Reshaping a helical minibinder against a Flammeovirgaceae DUF2147 protein

The starting design was a 79-residue minibinder that laid two helices across the strands and loops of a DUF2147 domain-containing protein from Flammeovirgaceae. Helix 1 lay along the target's Leu118–Thr122 stretch, while helix 2 ran from the target's Asn106 over Leu124 to Leu118.

Target sequence: MTDSQQSFIEGVWLTGLKDAHVAIEIDDNGKAQGRIVWMERDKEEDGGPRIDKLNPDSSLRERLLEDMYILTDFEYKGNGTWESGAVYDPDSGKTYSGSIQSTGPNVLKMRGYVGIKLFGRTELWTRVND

Starting binder: NKEEYEKMIKFLVDALIDKFKNAIRDAKELKAAIADGSGSSEDKETIINVLIEMIQENLDQAEQIYQLIQKLIKEKAQQ

Structure prediction before any mutation:
Amino acid sequence: MTDSQQSFIEGVWLTGLKDAHVAIEIDDNGKAQGRIVWMERDKEEDGGPRIDKLNPDSSLRERLLEDMYILTDFEYKGNGTWESGAVYDPDSGKTYSGSIQSTGPNVLKMRGYVGIKLFGRTELWTRVND
Amino acid sequence: NKEEYEKMIKFLVDALIDKFKNAIRDAKELKAAIADGSGSSEDKETIINVLIEMIQENLDQAEQIYQLIQKLIKEKAQQ
């Protein structure tokens, strides 16, 4: 029996910088993943769609940001806590280790870090209500 | 050697700057959350509490980074 807090993560979330919406879903393996479904700036300087141009792998730099999964493989640990995931930031091309804490149904604490948590970053994400 | 200490110190100072930037961001968000009249009072309280925790975390980590910087400056001076 899943606890009532596990489903809190599902839905559309406004990111901490307020510049994107991320749709989070729980997959068939019980892991959470999230994809970009809206961006405040939706075009490149040349007027084309936003692309993953800062990706360290040059073969991926033409892929679109729209519908890109930036949250992957988050594992539920109970009490609204998700760990062991990855967070990709297309604005820097960096991937972080991730953890998420749901705090009630409408607030997430999104943490990303490289190596030790001392150098991590935490963001507050809020649910986008219809 | 002195050059390695300088590289580590430079990295840590950049990290310290990031902690202060994040704490300021969170404090501005806290100010906005306190002023916001929309949404439920339960959601508002949750947001405020999370932002307070985030500010505290940034300040604690800034202190730890600052202590590391002081330690490395002292060790570099002994080279």

All structures and binding effects here were computed rather than measured, and may be mistaken. Each trial made swaps in the best binder so far, the parent, and was compared with it.

Trial 1. In L12V/D18G/K19L, Leu12 had packed on target Phe119, Asp18 had grazed target Arg121, and Lys19 had hydrogen-bonded to the target backbone at Leu118 and Gly120. Predicted binding went down. Val12 still reached Phe119, but Leu19 only brushed Gly120. Leucine has no side-chain donor, so the lost backbone bonds were a likely cost.

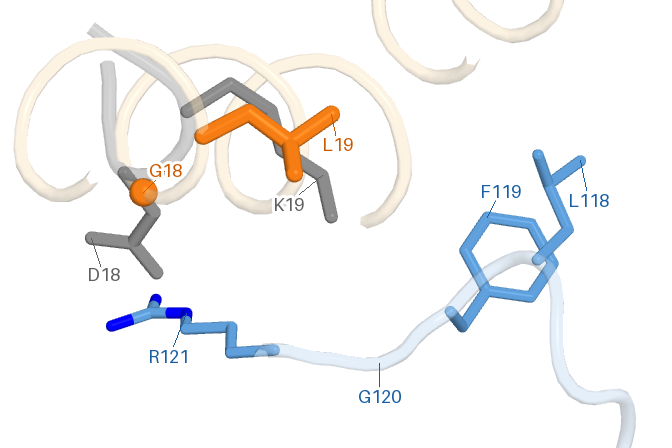
K19L and D18G beside target Leu118–Arg121, with old side chains gray, new ones orange and target residues blue. Throughout, dashed lines are the polar contacts of just the one model drawn; the discussion ignores those that don't recur across predictions.

Trial 2. A15S/L16I/E42V changed Ala15, which lay against target Phe119, and two residues without steady target contact. The variant showed essentially unchanged predicted binding, and the parent stayed. Ser15 kept the contact, apparently being small enough to fit.

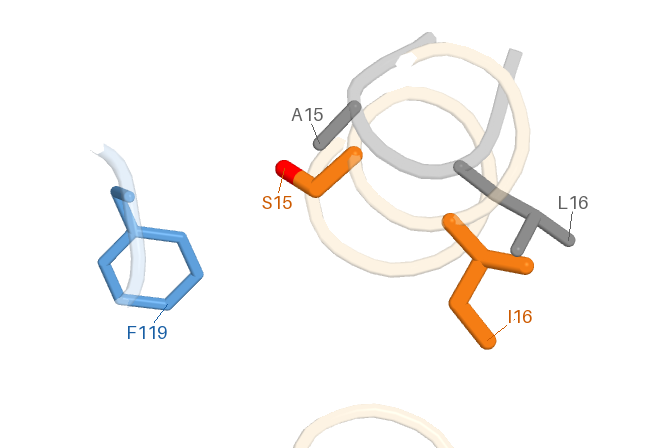
A15S and L16I near target Phe119.

Trial 3. Before D18N/R25F/D43I, Asp18 had skimmed target Arg121, Arg25 had hydrogen-bonded to the backbone of target Thr122, and Asp43 had bonded to and rested on target Asn106. In silico this looked like an upgrade, and it became the parent. Asn18 made no steady contact, Phe25 settled on target Leu17, and Ile43 packed on Asn106. Nonpolar packing may have outweighed the lost hydrogen bonds, though no swap was isolated.

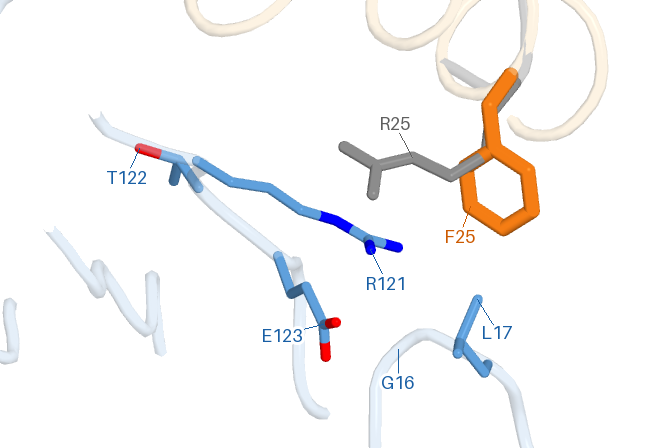
R25F with target Gly16, Leu17 and Arg121–Glu123.

Trial 4. E29Y/V50Q/Q61L replaced Glu29, paired with target Lys18; Val50, nestled among target Thr103, Val107, Lys109 and Leu124; and Gln61, on target Leu118. Predicted binding fell sharply. Tyr29 met target Gly16 and Leu61 stayed on Leu118, but Gln50 retained only Leu124, and helix 1's contacts shifted. A longer, polar side chain probably suited valine's niche poorly.

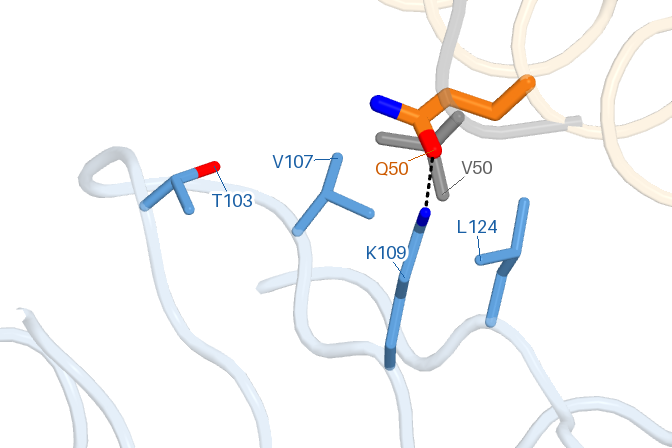
V50Q among target Thr103, Val107, Lys109 and Leu124.

Trial 5. In M8A/F25Q/Q61E, Met8 had made no steady target contact, Phe25 had touched target Leu17, and Gln61 had leaned on target Leu118. The variant showed better predicted binding and was carried forward. Glu61 kept Leu118 and added a salt bridge to target Arg111, the likeliest source of the gain. Ala8 and Gln25 had no steady partners, and binder Glu29 lost its bridge to target Lys18.

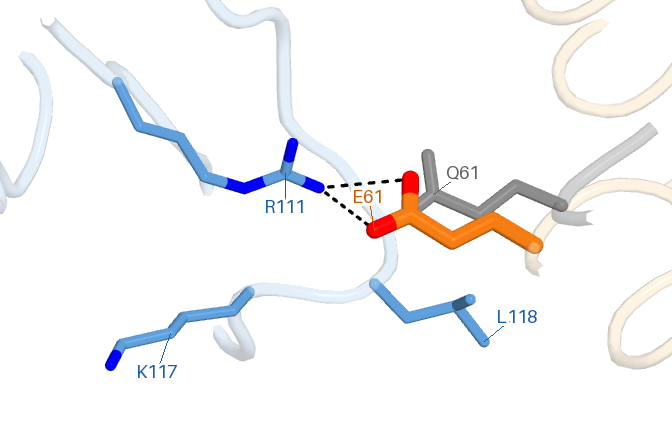
Q61E with target Arg111, Lys117 and Leu118.

Trial 6. A15R/E61L/Q64M altered Ala15 on target Phe119, Glu61 on target Arg111 and Leu118, and Gln64, also on Leu118. The calculation suggested a severe downgrade. No reliable binding arrangement emerged, so new contacts could not be read. Arginine may have been too bulky for alanine's place, and leucine could not form the salt bridge.

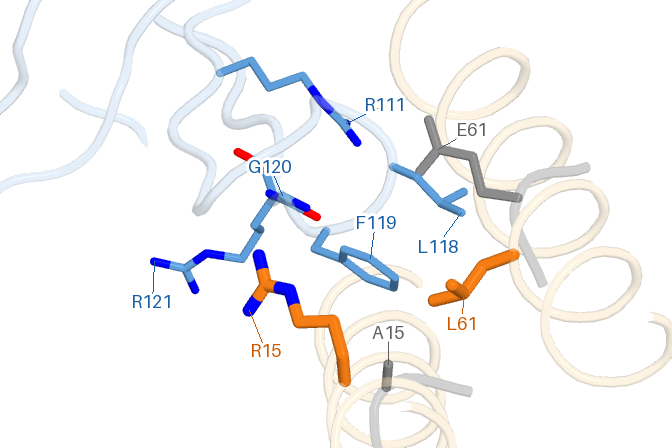
A15R and E61L near target Arg111 and Leu118–Arg121, with the variant laid onto the parent's pose.

Trial 7. For E29D/E61A/Q64R, Glu29 had brushed target Gly16, Glu61 had bridged to target Arg111, and both Glu61 and Gln64 had touched target Leu118. Predicted binding moved downward. Asp29 lost contact and Arg64 kept Leu118, while Ala61 scarcely reached it. Removing the charge partner of Arg111 plausibly contributed.

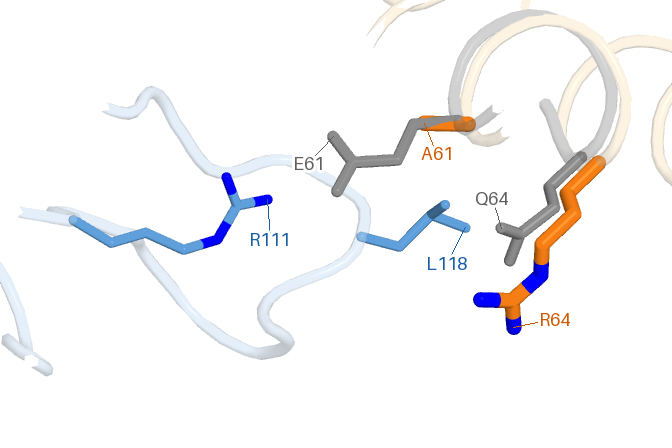
E61A and Q64R beside target Arg111 and Leu118.

Trial 8. D26S/V50Y/L51Y exchanged Asp26, at the edge of target Thr122, Val50 in its niche, and Leu51 on target Leu124. The variant showed far poorer predicted binding. Ser26 lost contact, yet both tyrosines packed on Leu124, and Tyr50 hydrogen-bonded to target Thr103, which binder Thr46 let go. The contacts hardly explained so large a drop; crowding by the rings was one possibility.

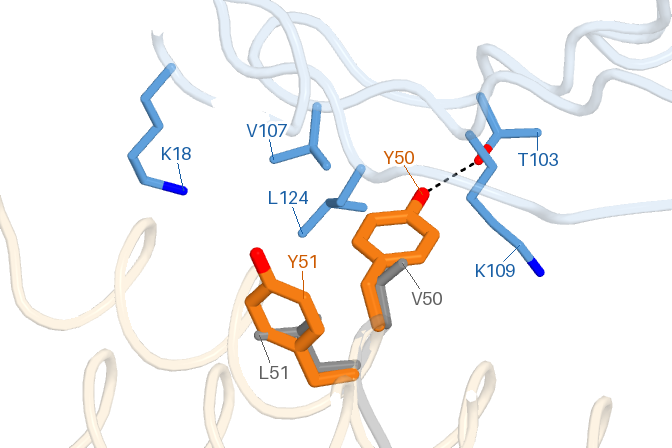
V50Y and L51Y with target Thr103, Val107, Lys109 and Leu124.

Trial 9. In L12V/N22L/E61Q, Leu12 had rested on target Phe119, Asn22 on target Arg121, and Glu61 had paired with target Arg111. This was computed to be a downgrade. Leu22 stayed on Arg121, but Val12 lost Phe119, and Gln61 held target Leu118 without the salt bridge. Either loss could have been responsible.

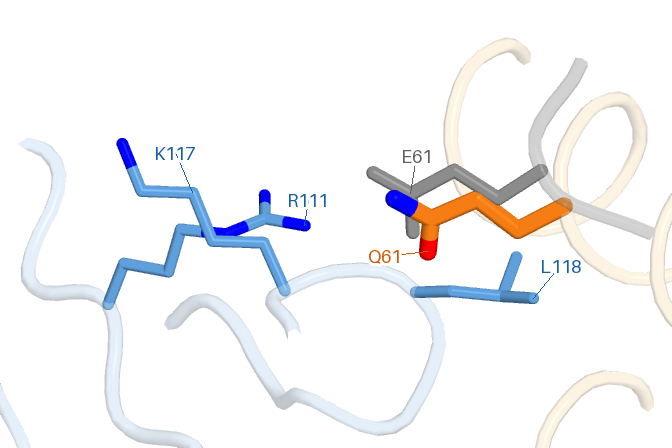
E61Q near target Arg111, Lys117 and Leu118.

Trial 10. A15T/L51Q/E57L replaced Ala15 on target Phe119, Leu51 on target Leu124, and Glu57, by then salt-bridged to target Lys109. Predicted binding declined. Thr15 and Gln51 kept their partners, while Leu57 only skimmed target Arg111 and Thr122. Losing an acid beside these basic residues probably hurt, as may the added polarity against Leu124.

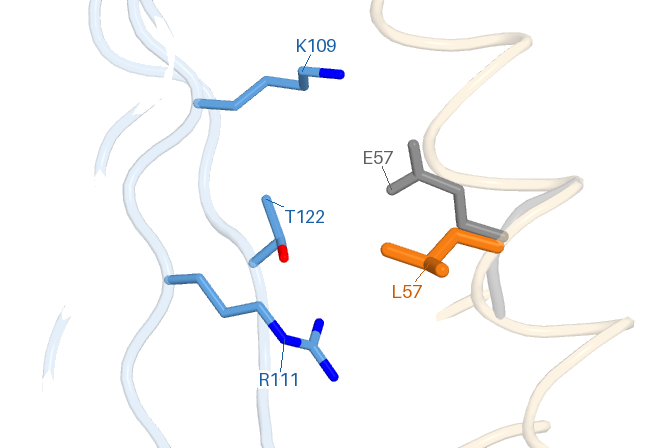
E57L beside target Lys109, Arg111 and Thr122.

Trial 11. Of the residues changed in N22D/E42T/Q79N, only Asn22 had a steady partner, target Arg121. The variant showed about the same predicted binding and was not adopted. Asp22 packed on Arg121 without forming a salt bridge, which may be why its charge brought no evident benefit.

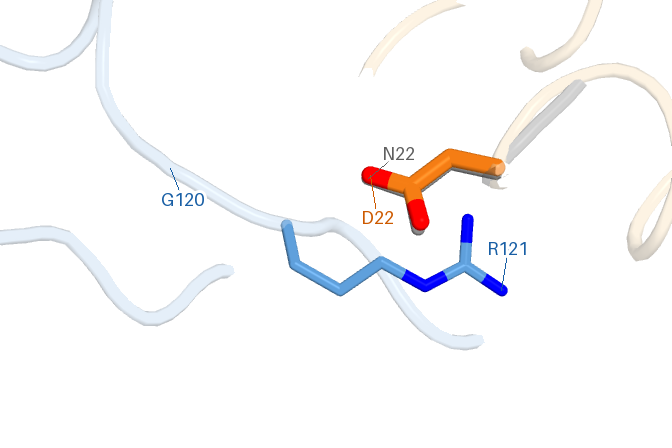
N22D with target Gly120 and Arg121.

Trial 12. Before N22Y/L51E/E57W, Asn22 had lain on target Arg121, Leu51 on target Leu124, and Glu57 had paired with target Lys109. The modelling pointed to a downgrade. Tyr22 and Glu51 kept their neighbours, and binder Asp26 gained a bridge to Arg121, but Trp57 merely grazed target Arg111 and Thr122. The lost Lys109 pairing and a charge against Leu124 were both plausible costs.

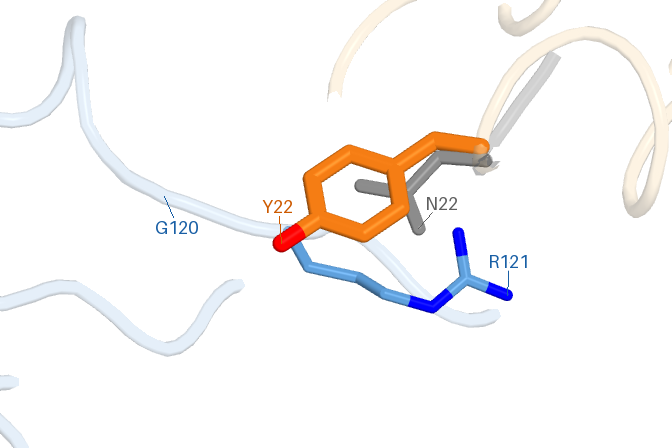
N22Y next to target Gly120 and Arg121.

Trial 13. K19E/I43D/M54F changed Lys19, bonded to the target backbone despite nearby Arg111; Ile43, on target Asn106; and Met54, spread over target Lys109 and Thr122–Leu124. Predicted binding dropped steeply, with no trustworthy placement of the binder. Asp43 had been accommodated in the starting design, so suspicion fell more on Glu19, which could not donate those bonds, and on a rigid ring replacing flexible methionine.

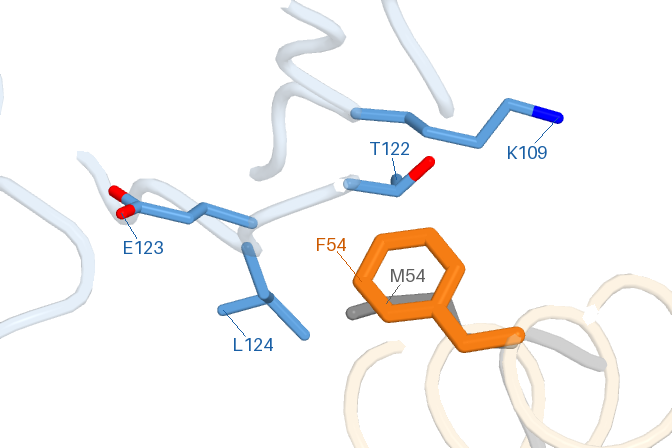
M54F over target Lys109 and Thr122–Leu124.

Trial 14. In N22D/E53N/I65Y, Asn22 had touched target Arg121, Glu53 had bridged to target Lys109, and Ile65 had packed on target Leu118 and Phe119. The variant showed much poorer predicted binding. Asp22 barely reached Arg121, Asn53 lost contact, and Tyr65 kept only Leu118. Helix 1 shifted, breaking Lys19's backbone bonds. Since N22D had been tolerated in trial 11, the lost bridge or tyrosine's bulk seemed likelier causes.

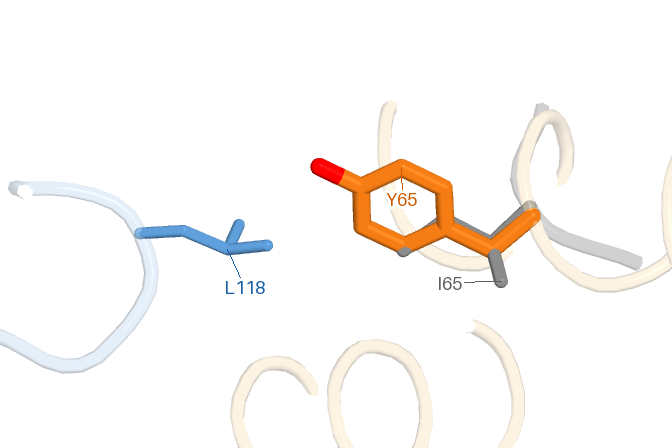
I65Y at target Leu118, with the parent laid onto the new pose.

Trial 15. L12I/I43E/L51E replaced Leu12, Ile43 and Leu51, which had packed on target Phe119, Asn106 and Leu124 respectively. In silico it looked like a step down. Ile12 lost Phe119, Glu43 only brushed Asn106, and Glu51 remained on Leu124, while binder Thr46 and Val50 left target Thr103. Charging these nonpolar positions may have loosened helix 2.

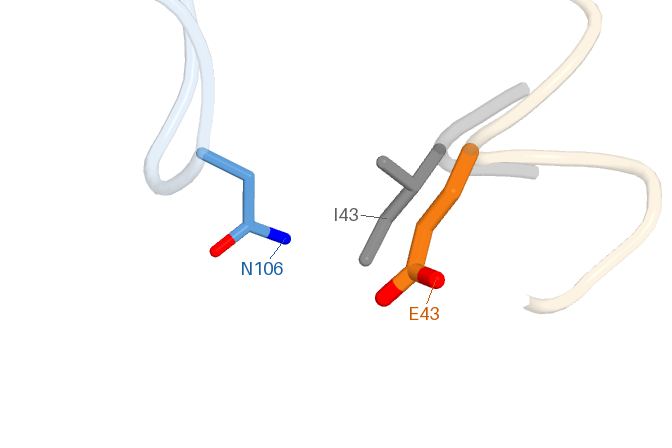
I43E beside target Asn106.

Trial 16. For F11L/I43Q/E57R, Phe11 had packed on target Phe119, Ile43 on target Asn106, and Glu57 had paired with target Lys109. Predicted binding fell a long way. Leu11 lost Phe119, Gln43 scarcely met Asn106, and Arg57 pressed against target Arg111. Charge repulsion probably compounded the lost packing.

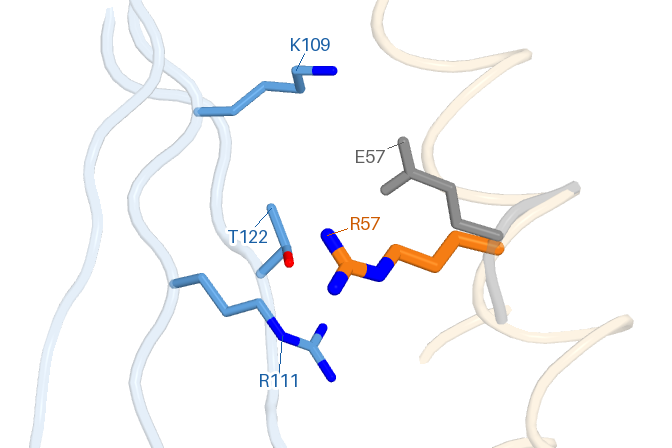
E57R among target Lys109, Arg111 and Thr122.

The best design was that of trial 5, carrying M8A/D18N/R25Q/D43I/Q61E relative to the start. It was predicted to bind far better than the starting design, with a confidently modelled interface.

Final binder: NKEEYEKAIKFLVDALINKFKNAIQDAKELKAAIADGSGSSEIKETIINVLIEMIQENLDEAEQIYQLIQKLIKEKAQQ

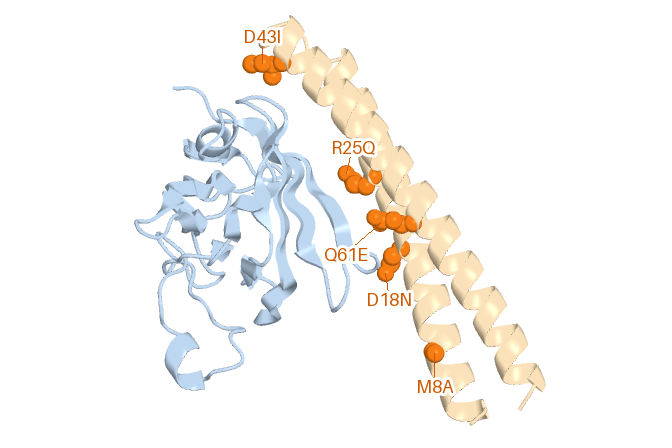
The whole final complex, with the target pale blue, the binder pale orange and side chains that differ from the start as orange spheres.

Because swaps always came in groups, preferences at single positions remain inferences. Around target Leu118 and Phe119, the predictions favored the binder's Phe11, Leu12 and Ile65, a small residue at 15, and Lys19 donating hydrogen bonds to the backbone. Across the surface from target Asn106 to Leu124, they favored nonpolar side chains of moderate size: Ile43, Val50, Leu51 and Met54. Facing target Lys109 and Arg111, they favored glutamates at binder positions 53, 57 and 61. Binder positions 16, 42 and 79 seemed tolerant of change. The predictions argued against neutralizing or reversing those acids, putting polar residues at 50 or 51, or introducing bulk at 15, 50, 54 or 65.